A minibinder against a DUF3515 domain-containing protein from Frankiaceae

The starting design is a 63-residue minibinder that lays its third strand alongside a strand of its target, a DUF3515 domain-containing protein from Frankiaceae. Neighboring side chains and the end of the binder's helix settle against the target's sheet and an adjacent helix. All structures and binding effects here are computed, and experiments might show something different.

Target: MAIIGAPAPAGADRASCEALTAALPDSLGDGLDRREVEPPAPTTAAFGSDPVVLTCGASGVAATYRPDSTLSEVDQVAWFTEDVGSQVRYSTPTRTPQVVLTLPADRQAFEVLVALAPAVRAHTRSTTA

Starting binder: GYRLRMRVEQVFDKEGRLVVILFVDVENEKGRKHRLVFRAVVSGDPDRTAEENIELMRRMMRL

Predicted structure:
């Protein structure tokens, strides 16, 4: 799968993102088997044919995010949700390195977020204090 | 489908804004249980806001 604009974090964030993507399961559920990314990007993972795409280490939070934005915490990982055309985008603006997830708007997202939670908890930290 | 059990709390944040928190225990078809905590800053009518937040949660999580 071709990926354009994969994040290139530096230093500890790069190491954390590489560990995060290595810790992801081989599948996020039915029809979401992990697939190869082109060019290889250790901060990016893709799943399924109508793909679910995870990136780690994005700089800056979503332009629409505000400190009082609605967040949904799934198994202790808080997500900001954006509708982006035919897709939905989930991001972790209160964690570092930041994780961004994009999937088709008609897909059940909750089970995907559940499947991601262990790796995200293990390899990112909350920045809220 | 999913089985949902909800508890609703209303709290004020440190800026004095009203926050609605939905504590949702989600049980999937295989019997696995997970926690969803939905937090939204609200103002105005609490009853209308609670209904809007439940609907927003369902849309955002694709439940």

Binder residues R35, V37 and R39 form backbone hydrogen bonds with target D75, E73 and L71, while binder V26, H34, L36 and L63 gather around target F110. Each mutant is made from the best binder so far, called the template, and compared with it.

The first mutant is Y2->H + F38->E. Y2 lies against target Q108 and E111 and hydrogen-bonds to the latter, while F38 rests on target T70. The pair is predicted to weaken binding, so the starting design remains the template. No reliable pose emerges, but trading two large aromatic groups for smaller, more polar ones may cost packing.

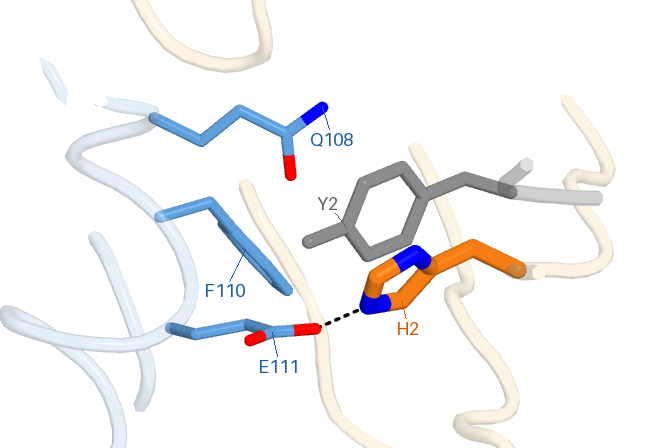
Y2->H is shown near target Q108, F110 and E111, with the old side chain gray, the new one orange and target residues blue. In every panel, a dashed line is a polar contact in that particular model; the text goes by what most predictions agree on, which may be fewer bonds.

V41->E + M60->S alters a strand valine touching target D68 and a helix methionine touching target T70 and T81. This is predicted to destabilize the complex. The new contacts are uncertain, though glutamate could repel D68 and serine may be too short to fill the methionine's space.

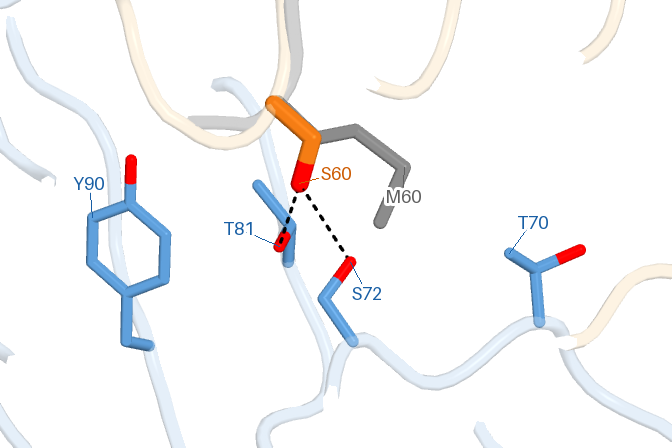
M60->S is shown with target T70, S72, T81 and Y90.

In L36->E + L56->V, the first leucine contacts target S72 and F110, while the second, in the binder's helix, has no lasting target contact. Binding is predicted to weaken greatly. The mutant cannot be placed reliably; one likely cost is stripping water from a carboxylate beside F110.

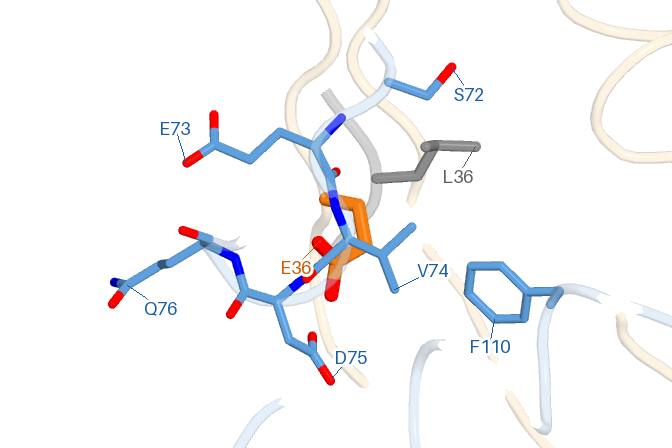
L36->E is overlaid on the template pose near target S72 and F110.

F38->L + R39->Y changes adjacent strand residues, one resting on target T70 and the other paired with the backbone of target L71. The prediction is a strongly destabilized complex, with no dependable pose. Leucine may cover T70 less well, and losing arginine removes a positive charge near an acidic stretch of target.

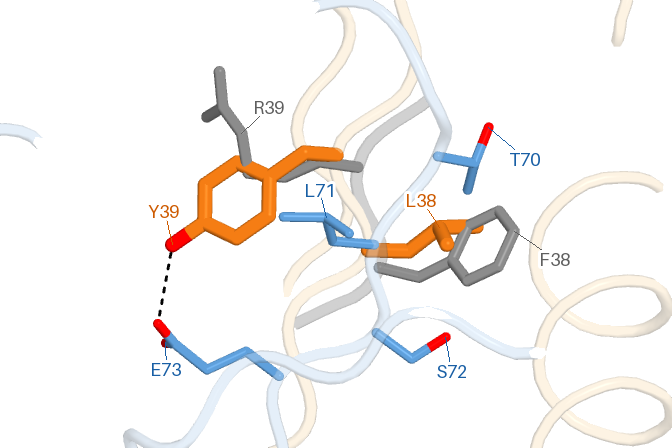
F38->L and R39->Y are shown along target T70 to E73.

N28->E + L36->F replaces a second-strand hydrogen-bond partner of target E111 and the leucine beside target F110. Together they are predicted to weaken binding sharply. With the geometry unresolved, plausible causes are repulsion between the glutamates and crowding by the new ring.

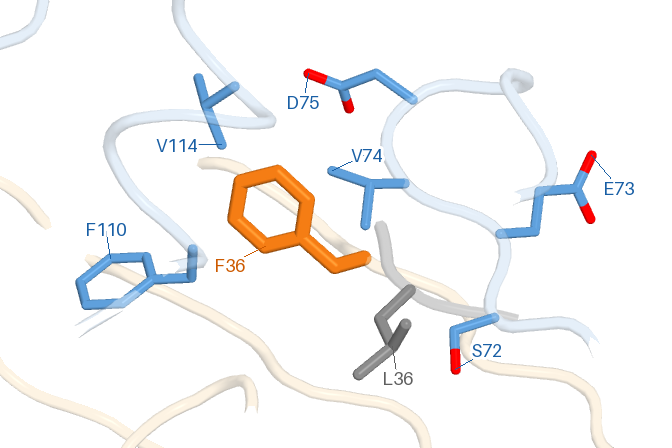
L36->F is shown with target S72, F110 and V114.

R35->Y + R39->I exchanges two arginines whose backbones bond to target D75 and L71. The mutations are predicted to destabilize the complex, and the pose is uncertain. Backbone contacts do not explain this, since both replacements could keep them, but lost attraction to the acidic target strand might.

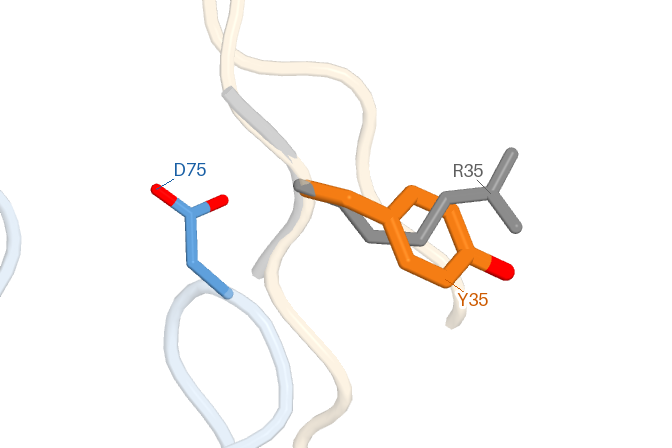
R35->Y is shown beside target D75.

In H34->L + V37->I, the histidine hydrogen-bonds to target D75 and touches F110 and V114, and the valine pairs with the backbone of target E73. Much weaker binding is predicted. No new contacts can be assigned, but leucine cannot supply a side-chain hydrogen bond, which may account for part of the loss.

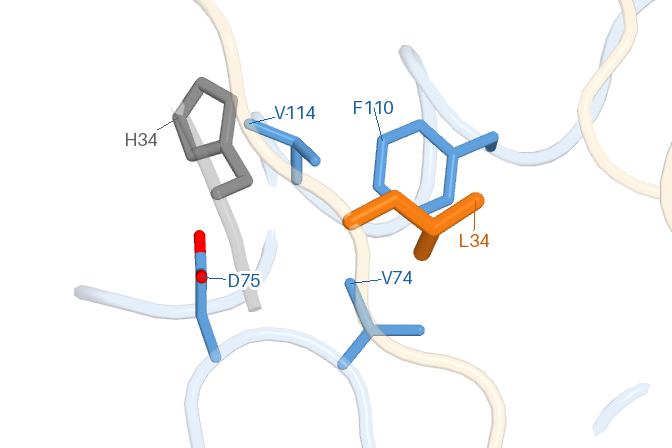
H34->L is overlaid on the template pose near target D75, F110 and V114.

L36->K + M60->Q changes the leucine against target S72 and F110 and the methionine over target T70 and T81. The combination is predicted to destabilize the complex severely. Its placement is unclear, although lysine's charge seems poorly suited to the nonpolar cluster around F110.

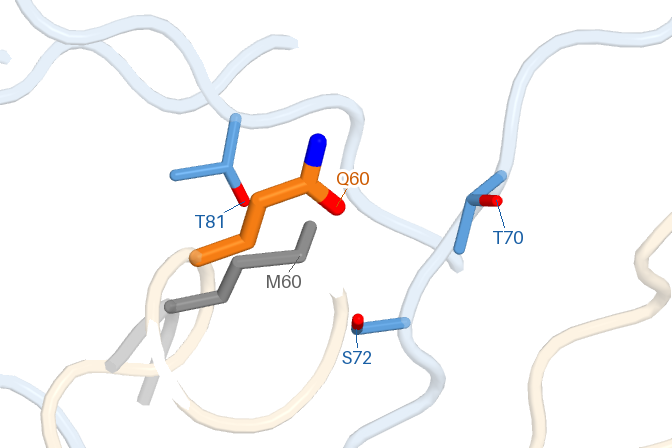
M60->Q is shown with target T70, S72 and T81.

V26->L + F38->L puts leucine at strand positions touching target F110 and T70, respectively. These mutations are predicted to weaken binding greatly, leaving no trustworthy pose. Both sites stay hydrophobic, so shape probably matters. F38->L has now appeared in two much poorer mutants, though never alone.

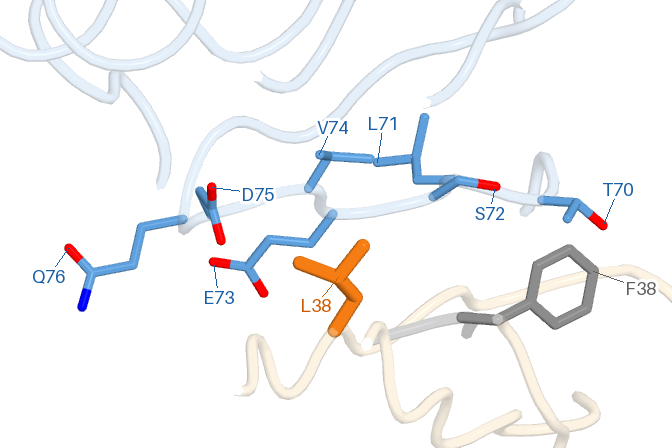
F38->L is overlaid on the template pose along target T70 to Q76.

L36->E + L56->T revisits the leucine that meets target S72 and F110, along with the helix leucine that lacks a steady target partner. Strong destabilization is predicted, without a settled pose. The similar result with valine at 56 points toward the shared glutamate, although losing L56 could also disturb the binder's fold.

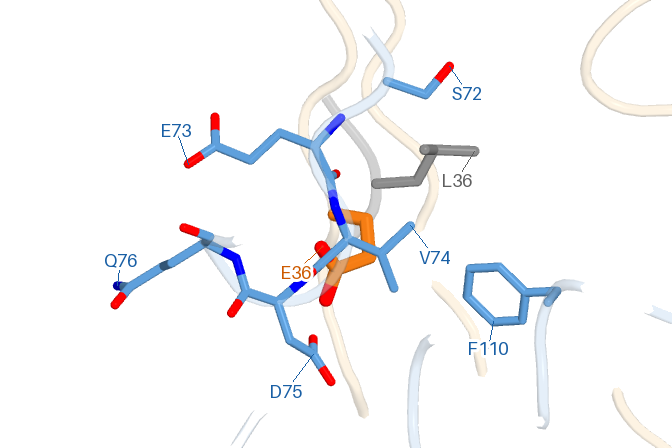
L36->E is superimposed on the template pose beside target S72, V74 and F110.

H34->M + M61->N replaces the histidine bonded to target D75 and a helix methionine nestled against target S72, Y90 and L113. Predicted binding weakens by a wide margin. The arrangement is undetermined, but the pair plausibly sacrifices a hydrogen bond at one site and nonpolar packing at the other.

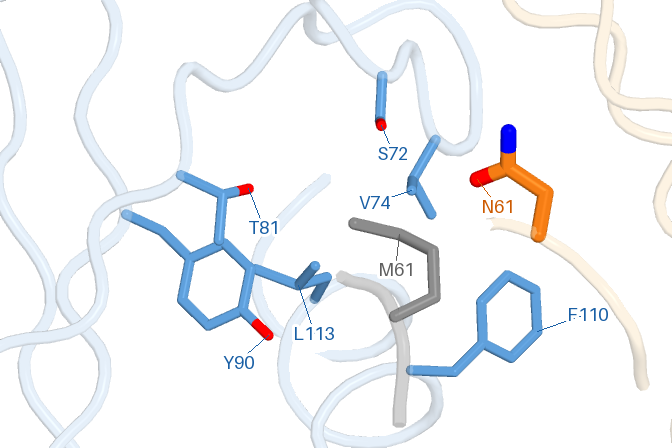
M61->N is overlaid on the template pose among target S72, Y90, F110 and L113.

R39->F + M61->L alters the arginine paired with target L71 and the methionine reaching target Y90 and L113. This is predicted to destabilize the complex greatly, and the new contacts are unknown. Branched leucine may not fit where flexible methionine does, though the lost arginine could matter as much.

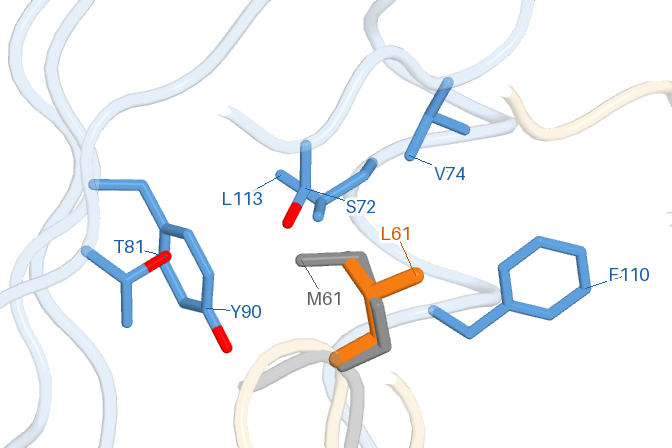
M61->L is shown among target S72, Y90, F110 and L113.

L36->P + L63->F changes two leucines touching target F110, one in the strand and one at the binder's tail. Far weaker binding is predicted, with no clear pose. Proline may distort the pairing strand and, like the other replacements at 36, gives up leucine's fit against F110.

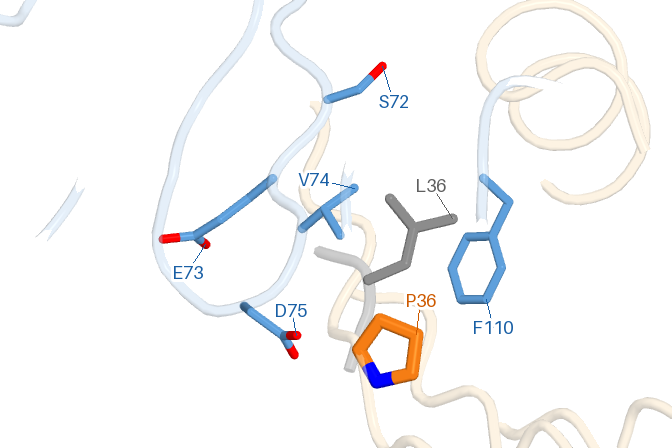
L36->P is shown with target S72 to D75 and F110.

Y2->N + L36->R replaces the loop tyrosine bonded to target E111 and the leucine against target S72 and F110. The two are predicted to destabilize the complex heavily. Contacts cannot be read with confidence, but a long, charged arginine probably disrupts the cluster around F110.

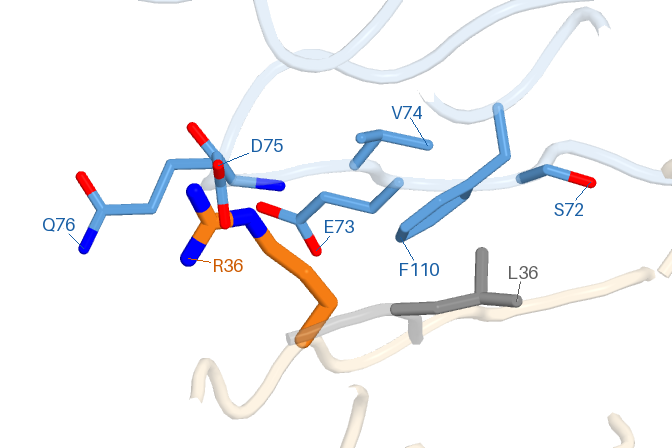
L36->R is overlaid on the template pose near target S72 and F110.

N28->Y + H34->Y places tyrosines at positions that hydrogen-bond to target E111 and D75. Binding is predicted to weaken steeply, and no pose is well supported. Tyrosine can form hydrogen bonds too, but its longer reach may misplace the donor and crowd the interface.

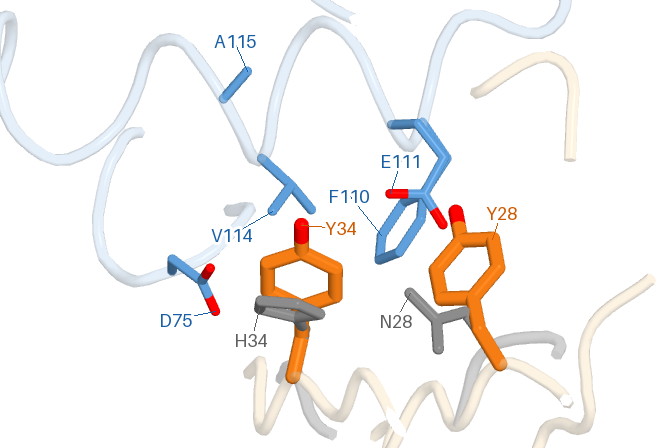
N28->Y and H34->Y are overlaid on the template pose near target D75, F110 and E111.

R35->K + M60->H changes the arginine whose backbone bonds to target D75 and the methionine lying on target T70 and T81. The pair is predicted to strengthen binding greatly, and this mutant becomes the template. K35 keeps the backbone bonds, and H60 keeps both the packing and a backbone hydrogen bond to target Y90. Elsewhere, binder M61 gains packing against target F110, while binder R62 loses its packing against target Q108. The histidine ring may seat the helix end better, but such similar contacts explain little of the gain, and neither mutation can be credited alone.

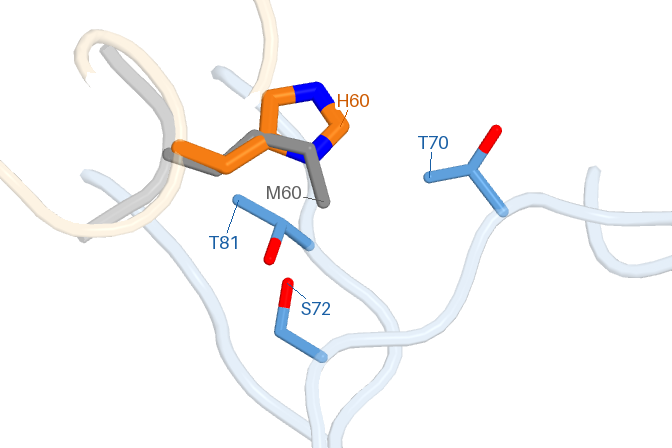
M60->H is shown with target T70, S72 and T81.

A40->K + S43->K replaces a strand alanine touching target T70 and a loop serine with no persistent target contact. This is predicted to stabilize the complex, and both lysines join the template. K40 still touches T70, while K43 lies against target D68 and forms a salt bridge with it. Binder R17 gives up its own bridge to D68, L36 loses contact with target S72, and R62 regains its packing on target Q108. Since one salt bridge replaces another, the benefit may come from better geometry or more positive charge near this acidic loop.

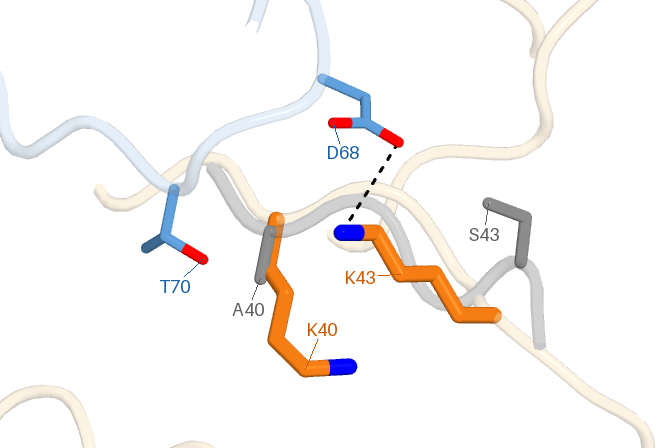
A40->K and S43->K are shown with target D68 and T70.

K35->R + K43->I restores arginine at the position paired with target D75 and replaces the lysine bridging to target D68. Binding is predicted to weaken greatly, so the template keeps both lysines. The pose is unreliable, but isoleucine cannot form the salt bridge. The size of the loss suggests that lysine at 35 may also matter.

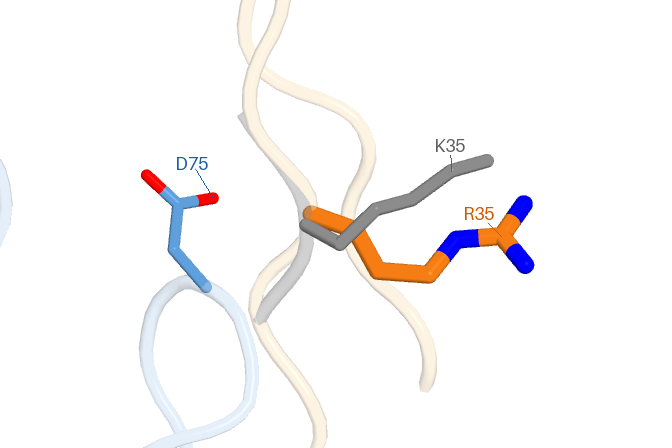
K35->R is shown beside target D75.

The best design carries R35->K + A40->K + S43->K + M60->H. It is predicted to bind much more strongly than the start, with a confidently modelled interface.

Final binder: GYRLRMRVEQVFDKEGRLVVILFVDVENEKGRKHKLVFRKVVKGDPDRTAEENIELMRRHMRL

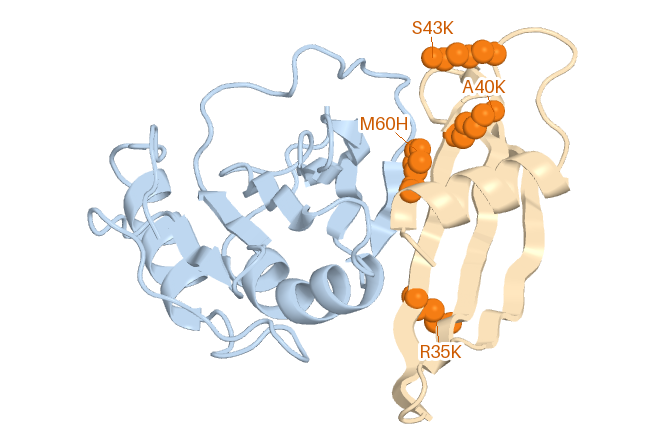
The final complex is shown with the target pale blue, the binder pale orange and side chains that differ from the start as orange spheres.

Against this target, the predictions favor a binder strand that pairs through positions 35, 37 and 39 with target D75, E73 and L71, beside a closely fitted nonpolar cluster of binder V26, L36, M61 and L63 around target F110. Polar partners line the rim: binder H34 for target D75, Y2 and N28 for target E111, and R62 for target D83. The preferred design covers target T70 with the rings of F38 and H60, and places lysines at 35, 40 and 43 along the acidic edge, the last reaching target D68.

The predictions disfavor charge, proline or an aromatic ring at binder position 36, acidic residues facing target D68 or E111, and replacement of H34, F38, R39 or M61, even with similar chemistry where that was tried. Because every mutant carries two mutations, these preferences are firmer for the combinations than for any single residue.